Varying a nanobody against a bacterial glycosyltransferase 2-like protein

The target was a bacterial glycosyltransferase 2-like domain-containing protein, possibly just one domain of it. The site spanned helical, loop and strand residues, mixing charged and polar side chains with hydrophobic ones. The binder was a 120-residue nanobody.

Target sequence: MWLRDTQLDQGKPEMRVSIVTISYNQARFLEQAIRSVINQDYPDIEYIVVDPGSTDGSRGIIEKYQNRIDKIIFDPDEGPADGLNKGFAHATGDIFGFINADIIYYLER

Starting nanobody: DVQLVESGGGLVQPGGSLRLSCAASGDVSRINMVGWYRQAPGKQRELVATIKSDGSINYADSVKGRFTISRDNAKNTVYLQMNSLRPEDTAVYYCNALYEISRRVYQPYWGQGTLVTVSS

The two are predicted to dock like this:
């Protein structure tokens, strides 16, 4: 995993990695995305989840994993690029990444 | 910011009761939701109960009918009344608050945890 290579760089301060997950009415895929982030073994991850108004149980999934999420954004958005922008606007990390729950939804458009 | 302090944990026999307290201080007006989570040895932390600012309540299936979450706004305190306790309820119980850091942006805050042991 790319994060392990960063951990092997002895003598440098640890860099904070900010990861954003966006999701809209993709509860099944949301849990998969969250698990893929929280199972990373990198020690300094800031995890931000963006849910612009799901009604499909996604909020319950976010509550279930709340102990592993640093920030949660419920602001409505105008699609995945806007959701990512809102997530990253609140990111404090040195390196940014994302893992999206609703990538399949947007790609099928 | 906000601080959360849990209390009320201890050793109790099966079938017994405990009341946990989560006292909030700091900017408590920005708290959107308070929840209780628990972590048994060797297990993942799991949701127990939540109470939202609008008063809506949710319970995990494993505690429905036995546990009651409530709040006292005058004391900025949320309670978890735990009745009919079983050995499988043994865990560290954590209070959580979902704190609004800016409009519609929330950050979870956690207490230090309080140990509940249910044993003969």
């Amino acid at each position: 995993m790319w994060l392990r290579d960063t951990q092997l760089d002895q003598g440098k301060p640890e860099m904070r990695v900010s990861i954003v997950t966006i999701s809209y009415n993709q509860a099944r895929f949301l849990e998969q995305a969250i698990r893929s982030v929280i199972n990373q073994d990198y020690p300094d991850i800031e995890y931000i989840v963006v849910d612009p108004g799901s009604t499909d149980g996604s909020r319950g999934i976010i509550e279930k994993y709340q102990n592993r999420i640093d920030k949660i954004i419920f602001d409505p958005d105008e699609g995945p690029a806007d959701g990512l922008n809102k997530g990253f606007a609140h990111a404090t990390g040195d390196i940014f990444g994302f893992i999206n729950a609703d990538i399949i939804y947007y790609l099928e458009r | 910011d906000v601080q959360l302090v849990e209390s009320g944990g201890g050793l109790v026999q099966p079938g017994g009761s405990l009341r946990l307290s989560c006292a909030a201080s700091g900017d408590v007006s920005r708290i959107n939701m308070v929840g209780w989570y628990r972590q048994a040895p060797g297990k993942q932390r799991e949701l127990v109960a939540t109470i939202k600012s609008d008063g809506s309540i949710n319970y995990a299936d494993s505690v429905k009918g036995r546990f009651t979450i409530s709040r006292d706004n005058a004391k900025n305190t949320v309670y978890l009344q735990m009745n009919s306790l079983r050995p499988e309820d043994t865990a560290v119980y954590y209070c959580n608050a979902l704190y609004e850091i800016s409009r519609r942006v929330y950050q979870p805050y956690w207490g230090q945890g309080t140990l509940v042991t249910v044993s003969s």

All structures and binding outcomes here came from computation, and none was measured. Numbering runs sequentially along each chain, without an antibody scheme. Every replacement was made in the nanobody and compared with the baseline, the best design up to that point.

The starting nanobody's framework lay against target E63 and N67, while its CDR3 loop reached target Q66 and ran along the stretch from K71 to P76.

The first variant, Q107E in CDR3, left predicted binding about level. Q107 had only grazed target D70 and K71. The glutamate packed against K71 and formed a salt bridge with it, and nanobody Y106 gained packing on target I72. The cost of shedding water, or the nearby acidic D70, may have offset the attraction. The baseline kept Q107.

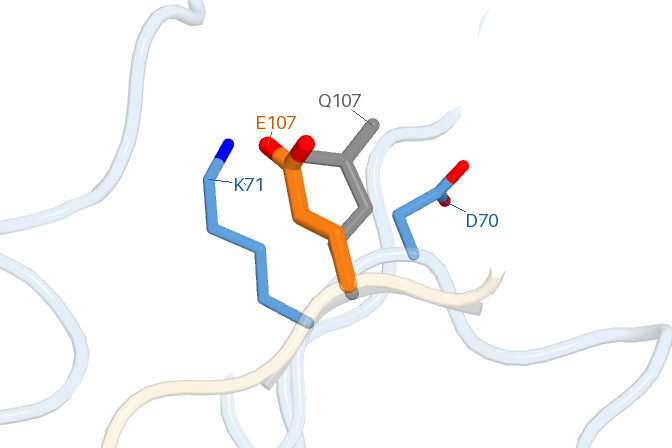
Q107E beside target D70 and K71, with the old side chain gray, the new one orange and target residues blue. Dashes in these pictures mark polar contacts in a single prediction; only those that persist from model to model count as bonds in the text.

S102R, also in CDR3, brought a large predicted loss. The serine had made only slight contact with target H90, and with arginine no reliable pose emerged. A long, charged side chain may have been hard to accommodate there, though the contacts did not establish why.

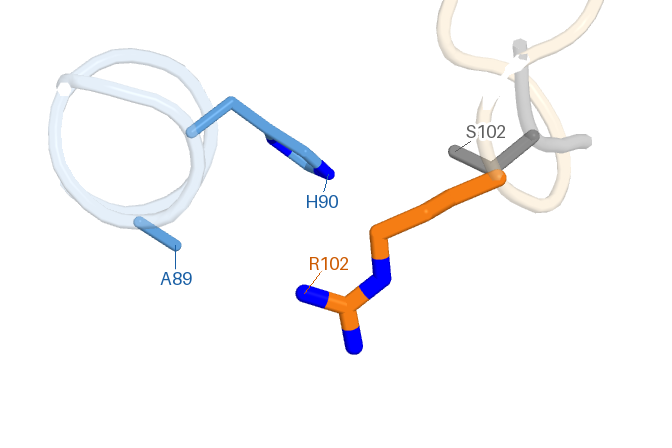
S102R with target A89 and H90.

The CDR3 replacement Y106F had a neutral predicted effect and was set aside. Like tyrosine, phenylalanine packed on target F74 and made a backbone-to-backbone hydrogen bond with target I72. Nanobody L47 also picked up contact with target E63. The tyrosine hydroxyl therefore seemed dispensable.

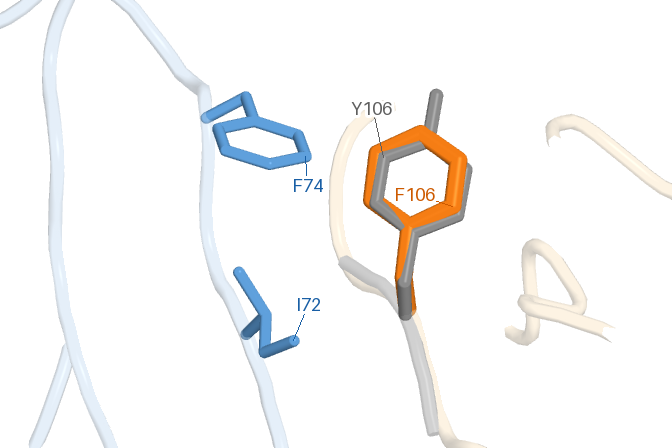
Y106F with target I72 and F74.

With R104G in CDR3, the modelled interface held steady. The arginine had packed on target D75 and P76 and formed a salt bridge with D75. Glycine lost these contacts but retained the backbone hydrogen bond to target F74, suggesting that the main chain mattered more here than the side chain. R104 stayed in the baseline.

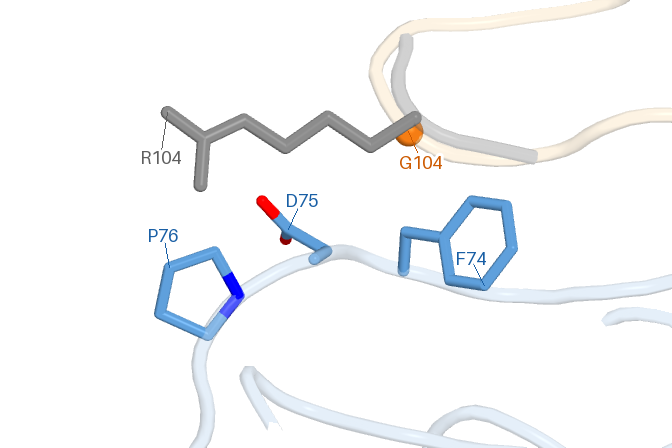
R104G with target F74, D75 and P76.

For Y106E, the predicted effect was strongly negative. Tyrosine's ring contact with target F74 and its backbone bond to I72 gave way to a complex that could not be modelled with confidence. Since phenylalanine had been tolerated, the likely problem was exchanging an aromatic ring for a charge against a hydrophobic surface.

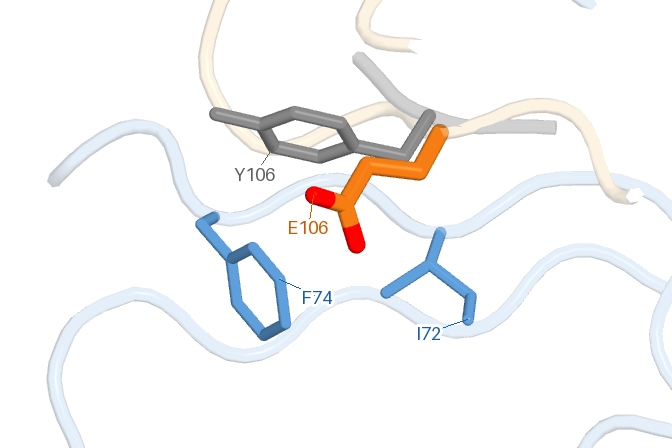
Y106E laid onto the earlier design's pose, with target I72 and F74.

L98F, in CDR3, made the modelled interface deteriorate sharply. Leucine had rested against target Q66, whereas the phenylalanine variant had no dependable placement. Both residues are hydrophobic, so the larger, rigid ring was probably the wrong shape for the space.

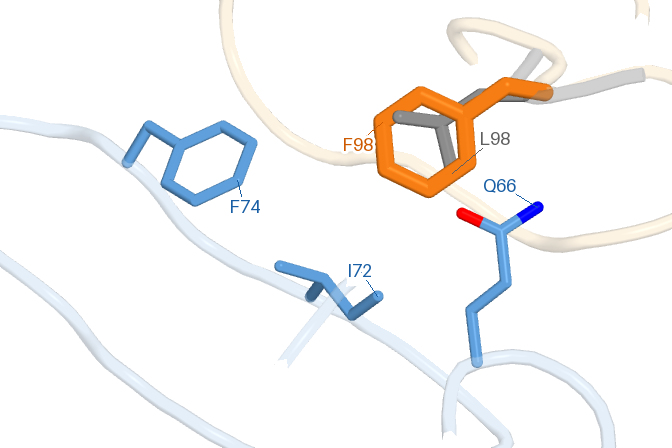
L98F with target Q66, I72 and F74.

N96S, at the base of CDR3, produced a large predicted gain and became the baseline. Serine preserved asparagine's hydrogen bond to target Q66 with a shorter side chain. In the framework, Y37 gained packing on Q66 and L47 on target K64, while nanobody L98 lost its Q66 contact. The smaller residue may have let the framework settle closer to the target helix.

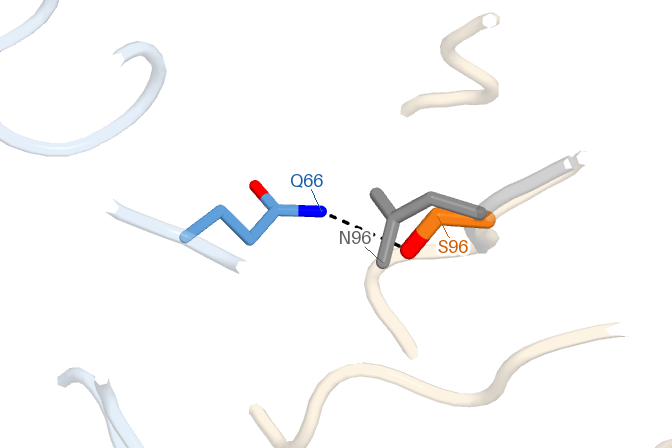
N96S with target Q66.

Q107R gave a predicted loss against this baseline. Glutamine had brushed target D70 and K71, but arginine only skimmed D70, with no salt bridge, and nanobody L47 lost contact with target K64. Given that glutamate had been tolerated, a positive charge near K71 may have been unfavorable.

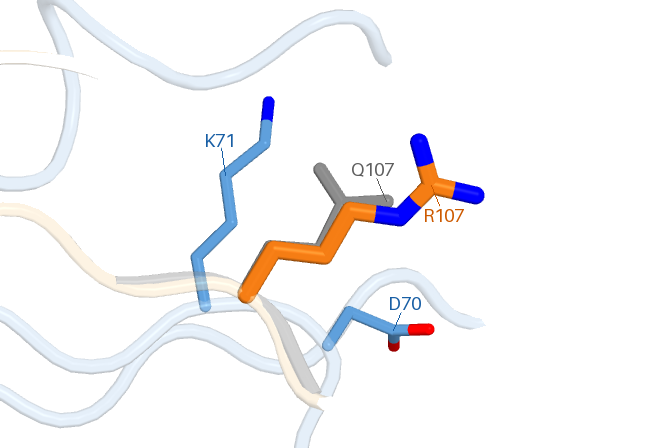
Q107R with target D70 and K71.

With K52R in CDR2, the modelled interface improved greatly, and this replacement was carried forward alongside N96S. Lysine had formed a salt bridge with target E63 while sitting near the like-charged target R59. Arginine did the same but also packed against R59, and nanobody L98 now contacted target Q66 and I72. Arginine's flat guanidinium group can stack against another despite their shared charge, which may explain the benefit.

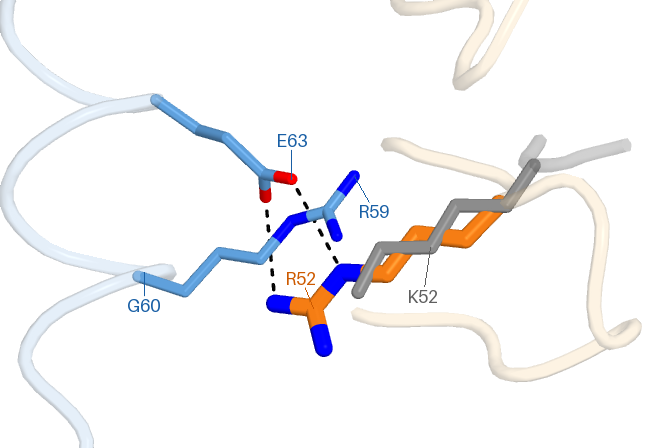
K52R with target R59, G60 and E63.

A large predicted loss followed P108D in CDR3. Proline had packed on target Q66, and the aspartate variant could not be confidently positioned. The replacement removed a ring that restrains the backbone, so it may have loosened the loop as well as giving up that packing.

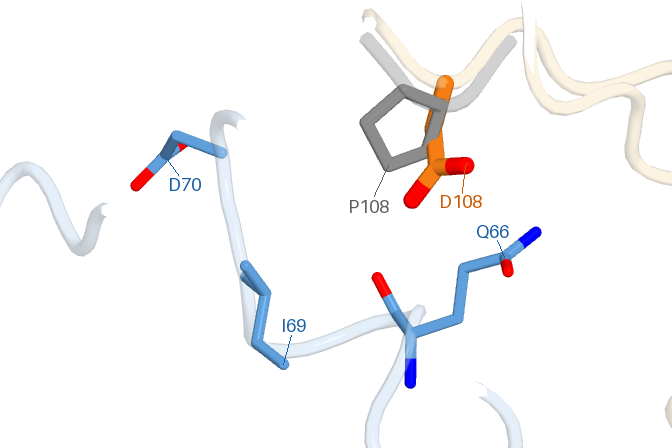
P108D laid onto the earlier design's pose, with target Q66, I69 and D70.

The predicted effect of S96W was severely negative. Serine had hydrogen-bonded to target Q66, but tryptophan yielded no trustworthy pose. Together with the gain from shortening asparagine, this suggested a tight space suited to a small polar residue.

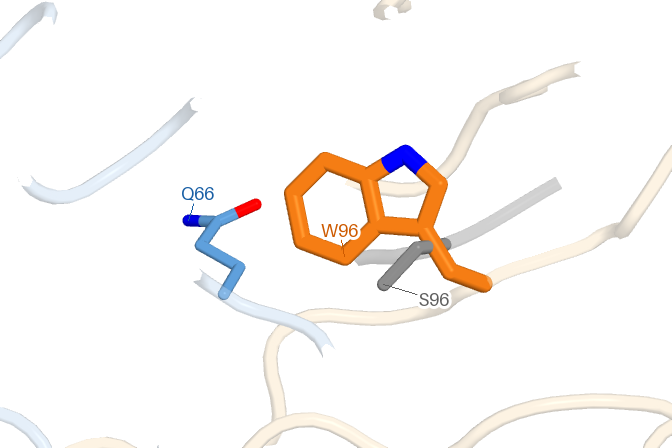
S96W with target Q66.

P108N also caused the modelled interface to deteriorate badly. Proline's contact with target Q66 was again replaced by an uncertain pose. Asparagine is uncharged, so charge alone was unlikely to explain the aspartate result, and the missing proline ring was the more plausible common cause.

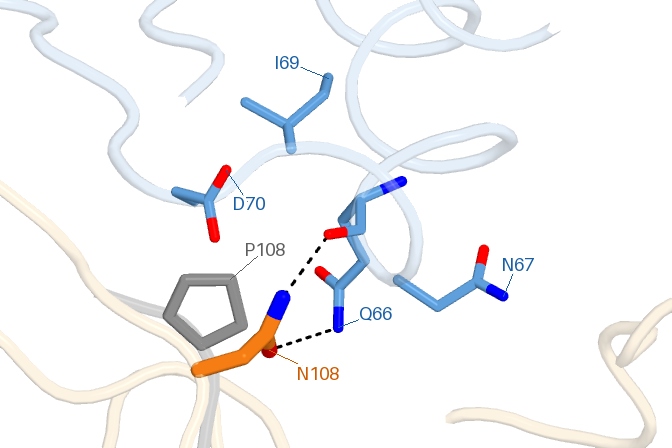
P108N with target Q66, N67, I69 and D70.

V105Y, in CDR3, led to a steep predicted loss. Valine had nestled against target I73 and H90, between the nanobody residues whose backbones bonded to the target. With tyrosine, the binding arrangement was unresolved, perhaps because its bulk could not fit without displacing those neighbors.

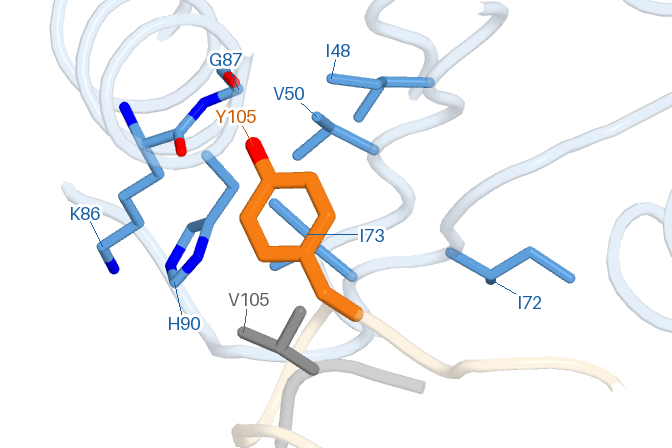
V105Y laid onto the earlier design's pose, with target I48, V50, I72, I73, K86, G87 and H90.

For T50K in CDR2, the predicted effect was negative. Threonine had scarcely reached target E63, while lysine packed on it and formed a salt bridge. However, nanobody L47 lost its contact with target K64. Nanobody R52 already paired with E63, so another positive charge may have added little while disturbing the fit.

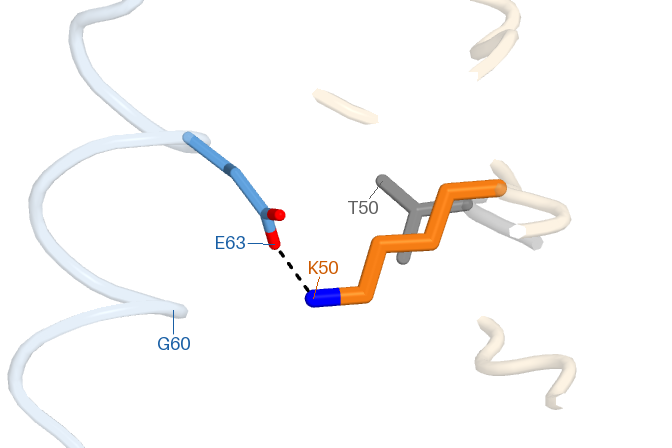
T50K with target G60 and E63.

R104G, tried on the baseline carrying S96 and R52, gave neither a clear predicted gain nor a loss, and was not kept. The contacts with target D75 and P76 again disappeared, and the backbone bond to F74 survived. Nanobody T50 gained packing and a hydrogen bond with target E63. The arginine side chain appeared optional in both backgrounds.

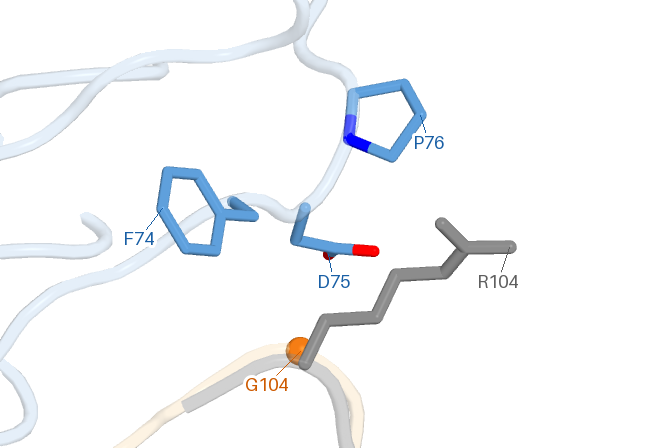
R104G with target F74, D75 and P76.

V105P resulted in a large predicted loss. Valine's packing on target I73 and H90 gave way to no credible pose. Proline is compact, but its restricted backbone may have bent the segment that paired with target I72 and F74.

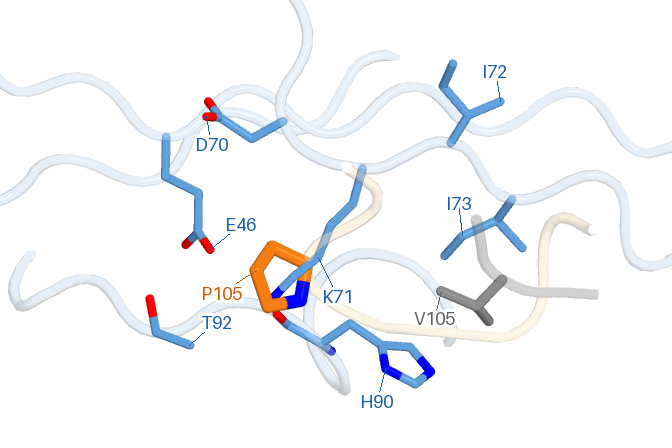
V105P laid onto the earlier design's pose, with target E46, D70, K71, I72, I73, H90 and T92.

The best design overall carried N96S and K52R. Its interface was modelled confidently, and its predicted binding was far better than that of the starting nanobody.

Final nanobody: DVQLVESGGGLVQPGGSLRLSCAASGDVSRINMVGWYRQAPGKQRELVATIRSDGSINYADSVKGRFTISRDNAKNTVYLQMNSLRPEDTAVYYCSALYEISRRVYQPYWGQGTLVTVSS

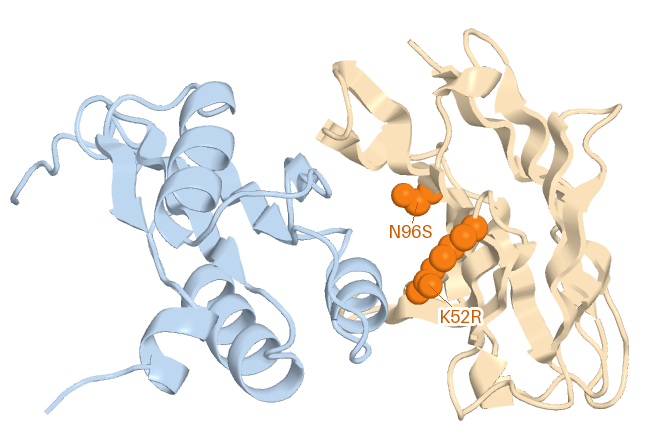
The whole final complex, with the target pale blue, the nanobody pale orange and side chains that differ from the start as orange spheres.

For this target, the predictions favor a close fit around its Q66: a small hydrogen-bonding residue at nanobody position 96, leucine at 98 and proline at 108, supported by framework Y37 and W110. At the target helix, they favor arginine at nanobody 52, pairing with E63 and packing on R59. Along target I72 to F74, they favor backbone pairing through nanobody 104 and 106, with valine at 105 against target I73 and H90 and an aromatic ring at 106 against F74.

The predictions disfavor bulky aromatics at nanobody 96, 98 and 105, proline at 105, glutamate at 106, aspartate or asparagine at 108, and added positive charge at 50, 102 or 107. Salt bridges alone were a poor guide, since neither adding one to target K71 nor removing one from target D75 appreciably changed predicted binding.